# Nanobody swaps against dephospho-CoA kinase

The target is dephospho-CoA kinase from Facklamia: MTQLIALTGGIATGKSTVAHEIKMLGYPYIDTDQIARQVVEFGTEGLKKLVGRFSDKILLASGQLNRQLLASIVFNDSQSLKDLNQILHPLILDETKHQIEKFDDPFIFVEVPLLYEVGWQDFFDEVWVIYAPYSIQLERLMQRDQMDQETAQKKITSQIPTIEKVVQADRVIDTQFDRESVADQVSQALQALSNKL

The starting nanobody, numbered sequentially along its chain: QVQLVESGGGLVQAGGSLRLSCVVSGSISDIKSMGWYRQAPGKQRELVAAINEYNRTFYVDSVKGRFTISKDNAKKTVYLQMNSLKPEDTADYFCNLRRLNRRTPAVWGQGTQVTVSS

The predicted pose of the binder on its target:
Amino acid sequence: MTQLIALTGGIATGKSTVAHEIKMLGYPYIDTDQIARQVVEFGTEGLKKLVGRFSDKILLASGQLNRQLLASIVFNDSQSLKDLNQILHPLILDETKHQIEKFDDPFIFVEVPLLYEVGWQDFFDEVWVIYAPYSIQLERLMQRDQMDQETAQKKITSQIPTIEKVVQADRVIDTQFDRESVADQVSQALQALSNKL
Amino acid sequence: QVQLVESGGGLVQAGGSLRLSCVVSGSISDIKSMGWYRQAPGKQRELVAAINEYNRTFYVDSVKGRFTISKDNAKKTVYLQMNSLKPEDTADYFCNLRRLNRRTPAVWGQGTQVTVSS
């Protein structure tokens, strides 16, 4: 029976480091942020639905989605964000299911950065939370995106606090240490997962 | 069927210490995590410390280094040792328990009041 493993974590917690380790070991890995971009590419039903809600002002001259404009619209209006998510979430989930069906591997990893915020945790057999303390999240976000502390704090606090995700997790991968520590934690979690088969 | 009973709250001067206790009545098998939340007047309830089934502990930054969560399985008790208390720590403190099965609702205690005077 194929086991579906969600990989999640807040902004700047180090999800990419863990994702790299899993991919290097050859496990199937599905990225829902990539899927979110794919389902609204030119010519898709998703883009047609977005234009129906937000008008064709959200298109570039090429007919492609103006992602910056759409982000600006939904950042400033909570109802627009809800409407966007009502269009996108079913499309992303359907495409995620289709990509899962392409594999017959015993484990499939699916990265869902906002897993708890969108409420998809029950779709998965296990949830792995990528953890870093808030102070490390803040430092990494400021350095990565070259933003001031106030802006970085707002971005982090717009998400469910990492400590709230950790108490619900099946596994916690702590990225505050070096890359060898992360690899060891991933290896131990994979061994524990294999023992459940 | 599981109940949580907190104790150990009270009035303390700034810089002082308190130890909160949370006694679990019923089975303690298949616990995912236990934690301490607090709620100050007019504020949302927030998780401040947690301990999971592997005895890993997690803290919010505002209490890290001052608060320590621990458990005693023989006594079915989870503790919150609160040192170097500040007036900002004044709140109702609630014990929380989560089961391994994510579909089982979390269990809450009734709370214990902590007041830190300046």

All structures and binding effects here come from computation, not measurement.

## CDR1 and its neighbors

Q: Round 1. Is the I28T, K32L variant a stronger binder?

A: No, it is predicted to be weaker. The binder's Lys32 forms a salt bridge with target Asp170 and a hydrogen bond to the Ala169 backbone. Leucine rests against target Gln168 and Ala169 but can make neither polar link. That probably explains the loss, although I28T, which has no steady target contact, could act indirectly. The starting design remains the incumbent.

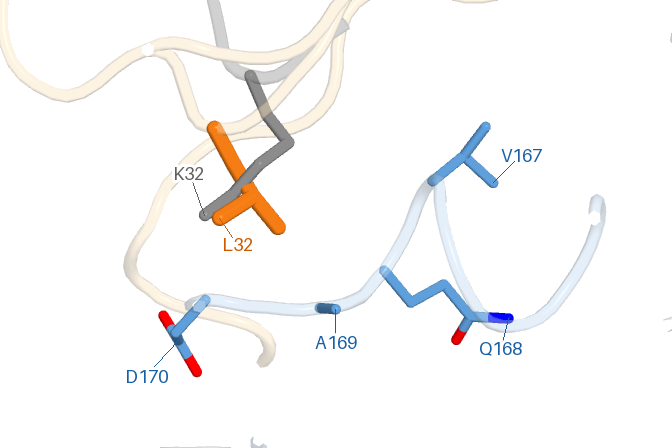
K32L, with the old side chain gray, the new one orange, and target residues Val167 to Asp170 blue. The close-ups each come from a single predicted structure, whose polar contacts are dashed; only those that persist from model to model count as bonds in the text.

Q: Round 2. If K32L and Y59N were made, would binding suffer?

A: Yes, predicted binding suffers badly. The binder's Leu32 touches target Asp170 but cannot pair with its charge. Binder position 59 only grazes target Ile163 as either residue, so the contacts do not explain why this drop is steeper.

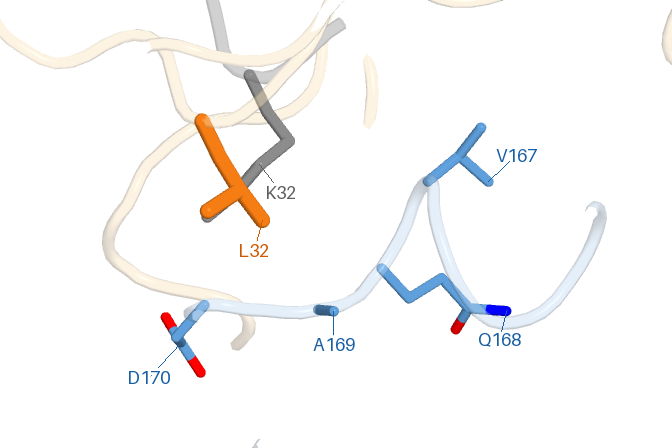
K32L beside target Gln168, Ala169 and Asp170.

Q: Round 3. Do S33D and Y54W affect how the nanobody binds?

A: They seem to: modelled binding weakens greatly, and the variant cannot be placed reliably. In the incumbent, Ser33 hydrogen-bonds to the backbone of target Val167, while Tyr54 merely brushes target Arg171. A charged aspartate may sit poorly against valine, but the bulkier tryptophan could also be responsible.

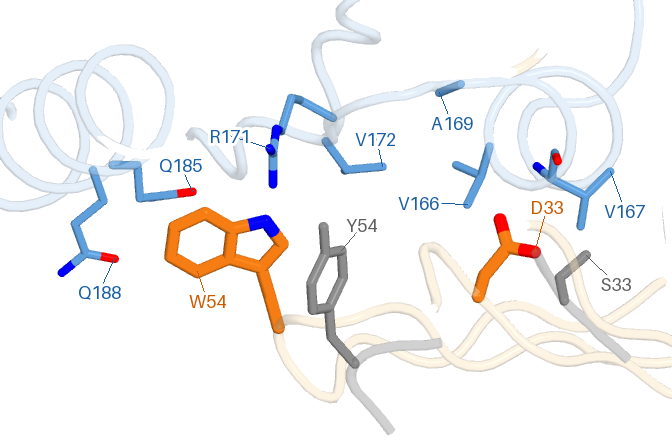
S33D and Y54W near target Val167, Ala169 and Arg171.

## The hydrophobic patch and its rim

Q: Round 4. What do K32R and F58M do to the strength of the complex?

A: They weaken it sharply in the prediction, leaving no trustworthy binding geometry. The binder's Phe58 normally lies against target Tyr131, Ile163, Val166 and Val172. Since arginine keeps the charge at binder position 32, suspicion falls on trading a flat ring for flexible methionine, though neither swap is tested alone.

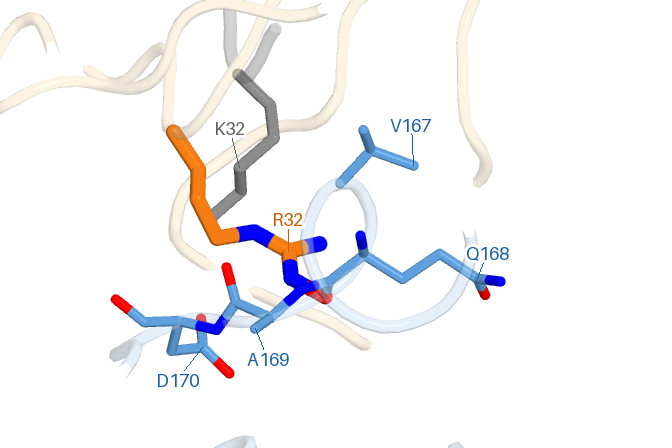
K32R beside target Val167 to Asp170.

Q: Round 5. What happens to binding when the nanobody carries S33G and F58D?

A: It is expected to deteriorate severely, and the variant's position becomes uncertain. Aspartate would bring a charge to the hydrophobic patch that binder Phe58 covers, and burying a charge is generally costly. Glycine also removes the serine side chain beside target Val167, so both swaps may contribute.

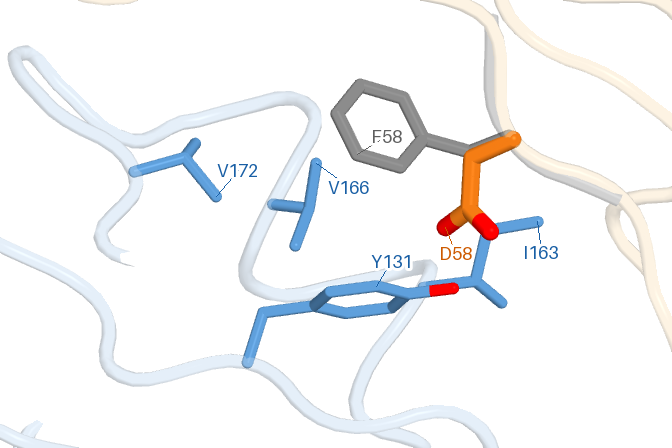
F58D, laid onto the incumbent's pose, with target Tyr131, Ile163, Val166 and Val172.

Q: Round 6. Are K32M and R98L likely to make the binder stickier?

A: No, it is predicted to be far less sticky, with no dependable pose. Methionine has roughly the reach of binder Lys32 but no charge for target Asp170. Leucine is shorter than binder Arg98 and may not reproduce its packing against target Val167 and Gln168.

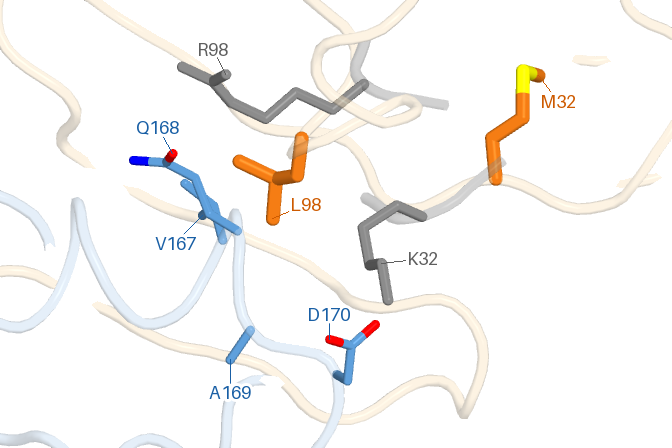
R98L and K32M, laid onto the incumbent's pose, with target Val167 to Asp170.

## CDR2 and the surface around target Val172

Q: Round 7. Is the R56W, R103H variant a stronger binder?

A: No, it is predicted to bind about as well, so the incumbent stays. The binder's Arg56 hydrogen-bonds to the backbone of target Val172 and pairs with Asp174; tryptophan simply leans on Val172. Meanwhile, binder His103 sits more snugly against target Asp122 than arginine does, and binder Lys32 gains contact with target Gln168. Either the new packing offsets the lost polar links, or those links are worth little.

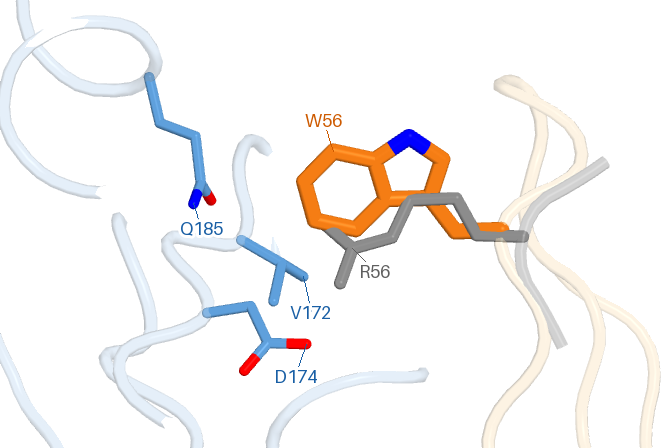
R56W with target Val172, Asp174 and Gln185.

Q: Round 8. If S33L and A50F were made, would binding suffer?

A: Yes, computed binding suffers. The binder's Phe50 reaches target Ile163, Val166 and Val167, where alanine only skims Val167. However, binder Leu33 lacks serine's hydrogen bond to that valine. Binder Lys32 now bonds to the Val167 backbone but loses its salt bridge to target Asp170, and binder Arg98 leaves target Gln168. The extra hydrophobic contact apparently fails to repay these losses.

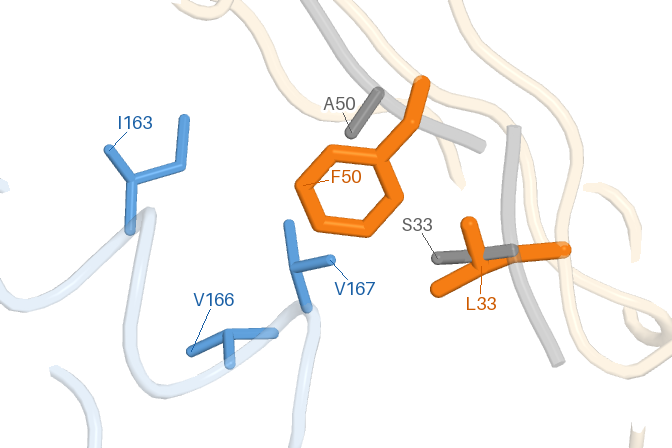
A50F and S33L with target Ile163, Val166 and Val167.

Q: Round 9. Do F58V and R98L affect how the nanobody binds?

A: They seem to: predicted binding falls steeply, and no convincing complex emerges. Valine is hydrophobic but probably too small to span the patch under binder Phe58. R98L also features in round 6's large loss, however, so the blame cannot be divided.

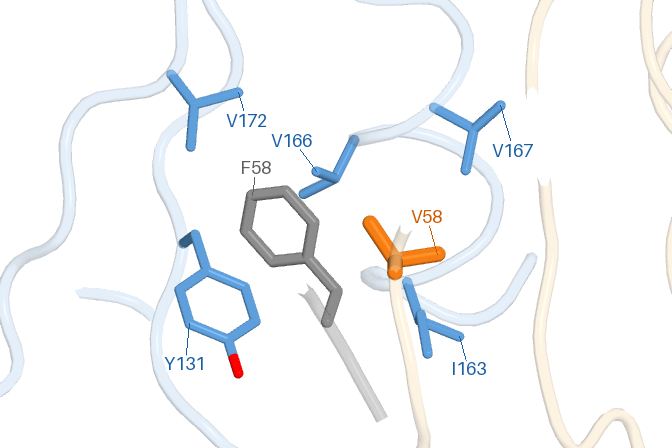
F58V with target Tyr131, Ile163, Val166 and Val172.

Q: Round 10. What do S29F and R56Q do to the strength of the complex?

A: They strengthen the modelled complex, and both enter the new incumbent. The binder's Gln56 keeps the hydrogen bond to the target's Val172 backbone without the Asp174 salt bridge, which, as in round 7, looks dispensable. Binder Tyr54 settles against target Arg171, while binder Lys32 moves its hydrogen bond from the backbone of target Ala169 to that of Gln168 and packs there too. Binder position 29 has no steady target contact before or after, but phenylalanine might reshape CDR1, so neither swap earns sole credit.

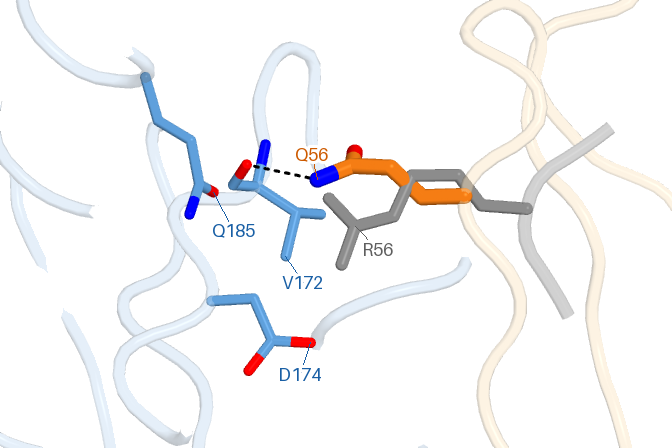
R56Q with target Val172, Asp174 and Gln185.

Q: Round 11. What happens to binding when the new incumbent carries F58M and Y59F?

A: It is predicted to deteriorate greatly, with no reliable placement on the target. The binder's Tyr59 only brushes target Tyr131 and Ile163, and loses just its hydroxyl. Removing the ring of binder Phe58 is the likelier cause, echoing round 4.

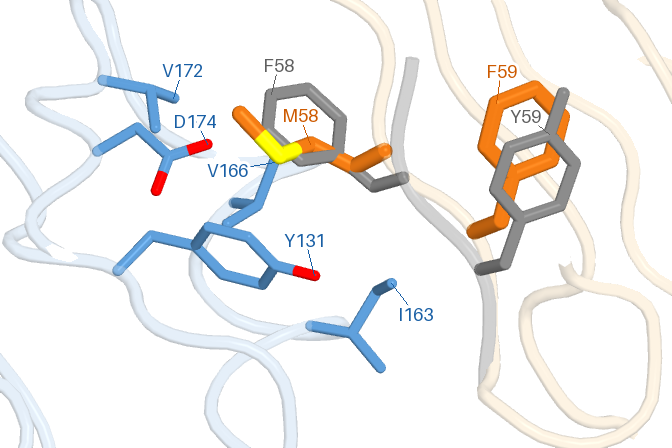
F58M and Y59F near target Tyr131, Ile163, Val166 and Val172.

## The loops around target Asp170

Q: Round 12. Are K32L and L100I likely to make the binder stickier?

A: No, it is predicted to be less sticky. The binder loses Lys32's links to target Gln168, Ala169 and Asp170, along with Leu100's faint touch on Asp170, and neither replacement holds a steady contact. Binder Arg99 picks up a salt bridge to Asp170, apparently without making up for everything the lysine does.

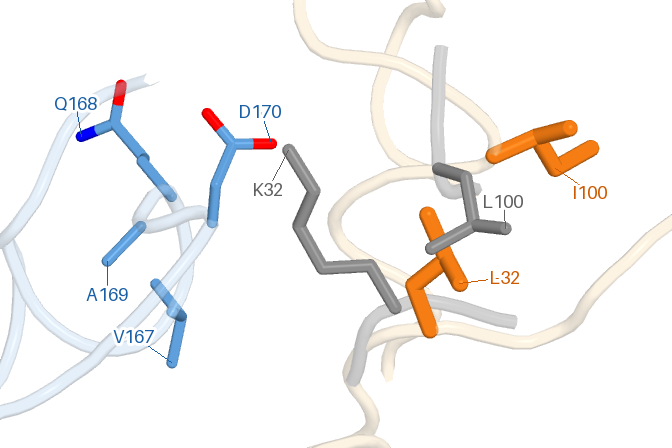
K32L and L100I with target Val167 to Asp170.

Q: Round 13. Is the E53Q, Y54F variant a stronger binder?

A: Yes, it is predicted to be stronger, and it becomes the incumbent. The binder's Phe54 still lies against target Arg171, though tyrosine's hydrogen bond to it is gone. Binder Gln53 lightly touches target Asp170, whereas glutamate has no steady contact. Removing a negative charge near that aspartate plausibly eases repulsion, but the paired swaps leave the credit open.

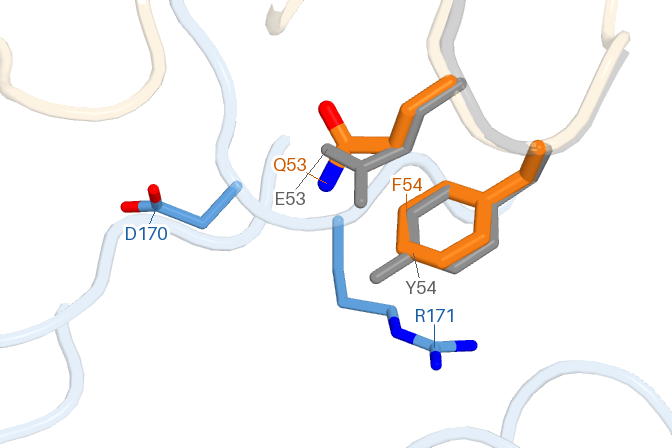
Y54F and E53Q with target Asp170 and Arg171.

Q: Round 14. If K32Y and R102Y were made, would binding suffer?

A: Yes, computed binding suffers heavily. The binder's Arg102 forms salt bridges with target Asp122 and Asp170 and hydrogen-bonds to the backbones of Gln121 and Phe124. Tyrosine there only rests on Gln121, while binder Tyr32 has no lasting contact. Stripping positive partners from this acidic surface is the likely cost.

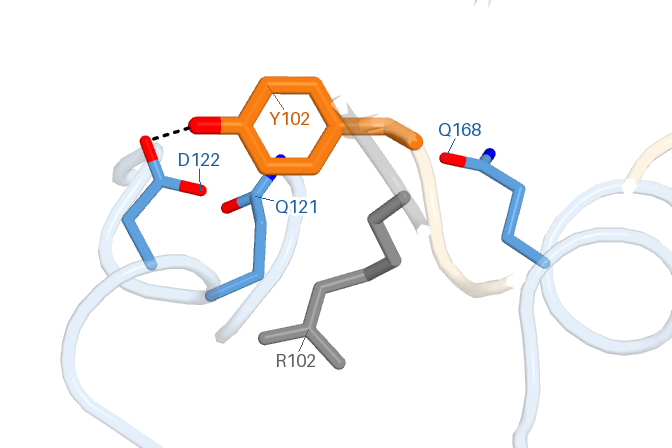
R102Y, with the old binder laid onto the new pose, near target Gln121, Asp122 and Gln168.

Q: Round 15. Do K32V and N52V affect how the nanobody binds?

A: They seem to: modelled binding weakens greatly. The binder's Val52 packs against target Val166, where asparagine only grazes Val172, and binder Gln53 gains a hydrogen bond to the target's Asp170 backbone. Yet binder Val32 keeps none of lysine's contacts, and binder Arg102 loses its salt bridge to target Asp122. As in round 8, added packing appears not to compensate.

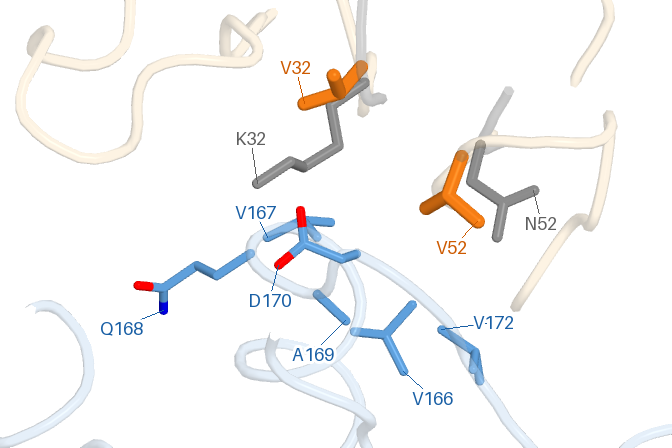
K32V and N52V with target Val166 to Asp170 and Val172.

## The whole interface

The best design is round 13's, which carries S29F, E53Q, Y54F and R56Q and is predicted to bind far better than the start: QVQLVESGGGLVQAGGSLRLSCVVSGSIFDIKSMGWYRQAPGKQRELVAAINQFNQTFYVDSVKGRFTISKDNAKKTVYLQMNSLKPEDTADYFCNLRRLNRRTPAVWGQGTQVTVSS

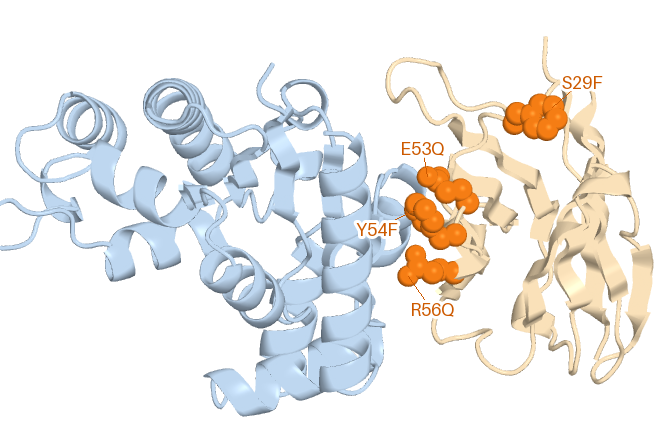
The final complex, with the target pale blue, the binder pale orange and the side chains changed from the start as orange spheres.

The predictions favor a hydrophobic center with a positively charged flank. On the binder, an aromatic Phe58 covers target Tyr131, Ile163, Val166 and Val172, with framework Leu47 and Val60 also meeting Ile163. Binder Lys32 and Arg102 provide long cationic side chains that reach both Asp170 and the target's backbone. A small, polar Ser33 and a long Arg98 complete the binder's fit around target Val167.

In CDR2, the predictions favor neutral residues: Gln53 near target Asp170, Phe54 against target Arg171, and Gln56 bonding to the target's Val172 backbone. They disfavor removing the ring at binder position 58, replacing Lys32, Ser33, Arg98 or Arg102, and adding hydrophobic bulk at the expense of the Asp170 salt bridges. Because every round pairs two swaps, these preferences are inferences, best supported at binder positions 32 and 58.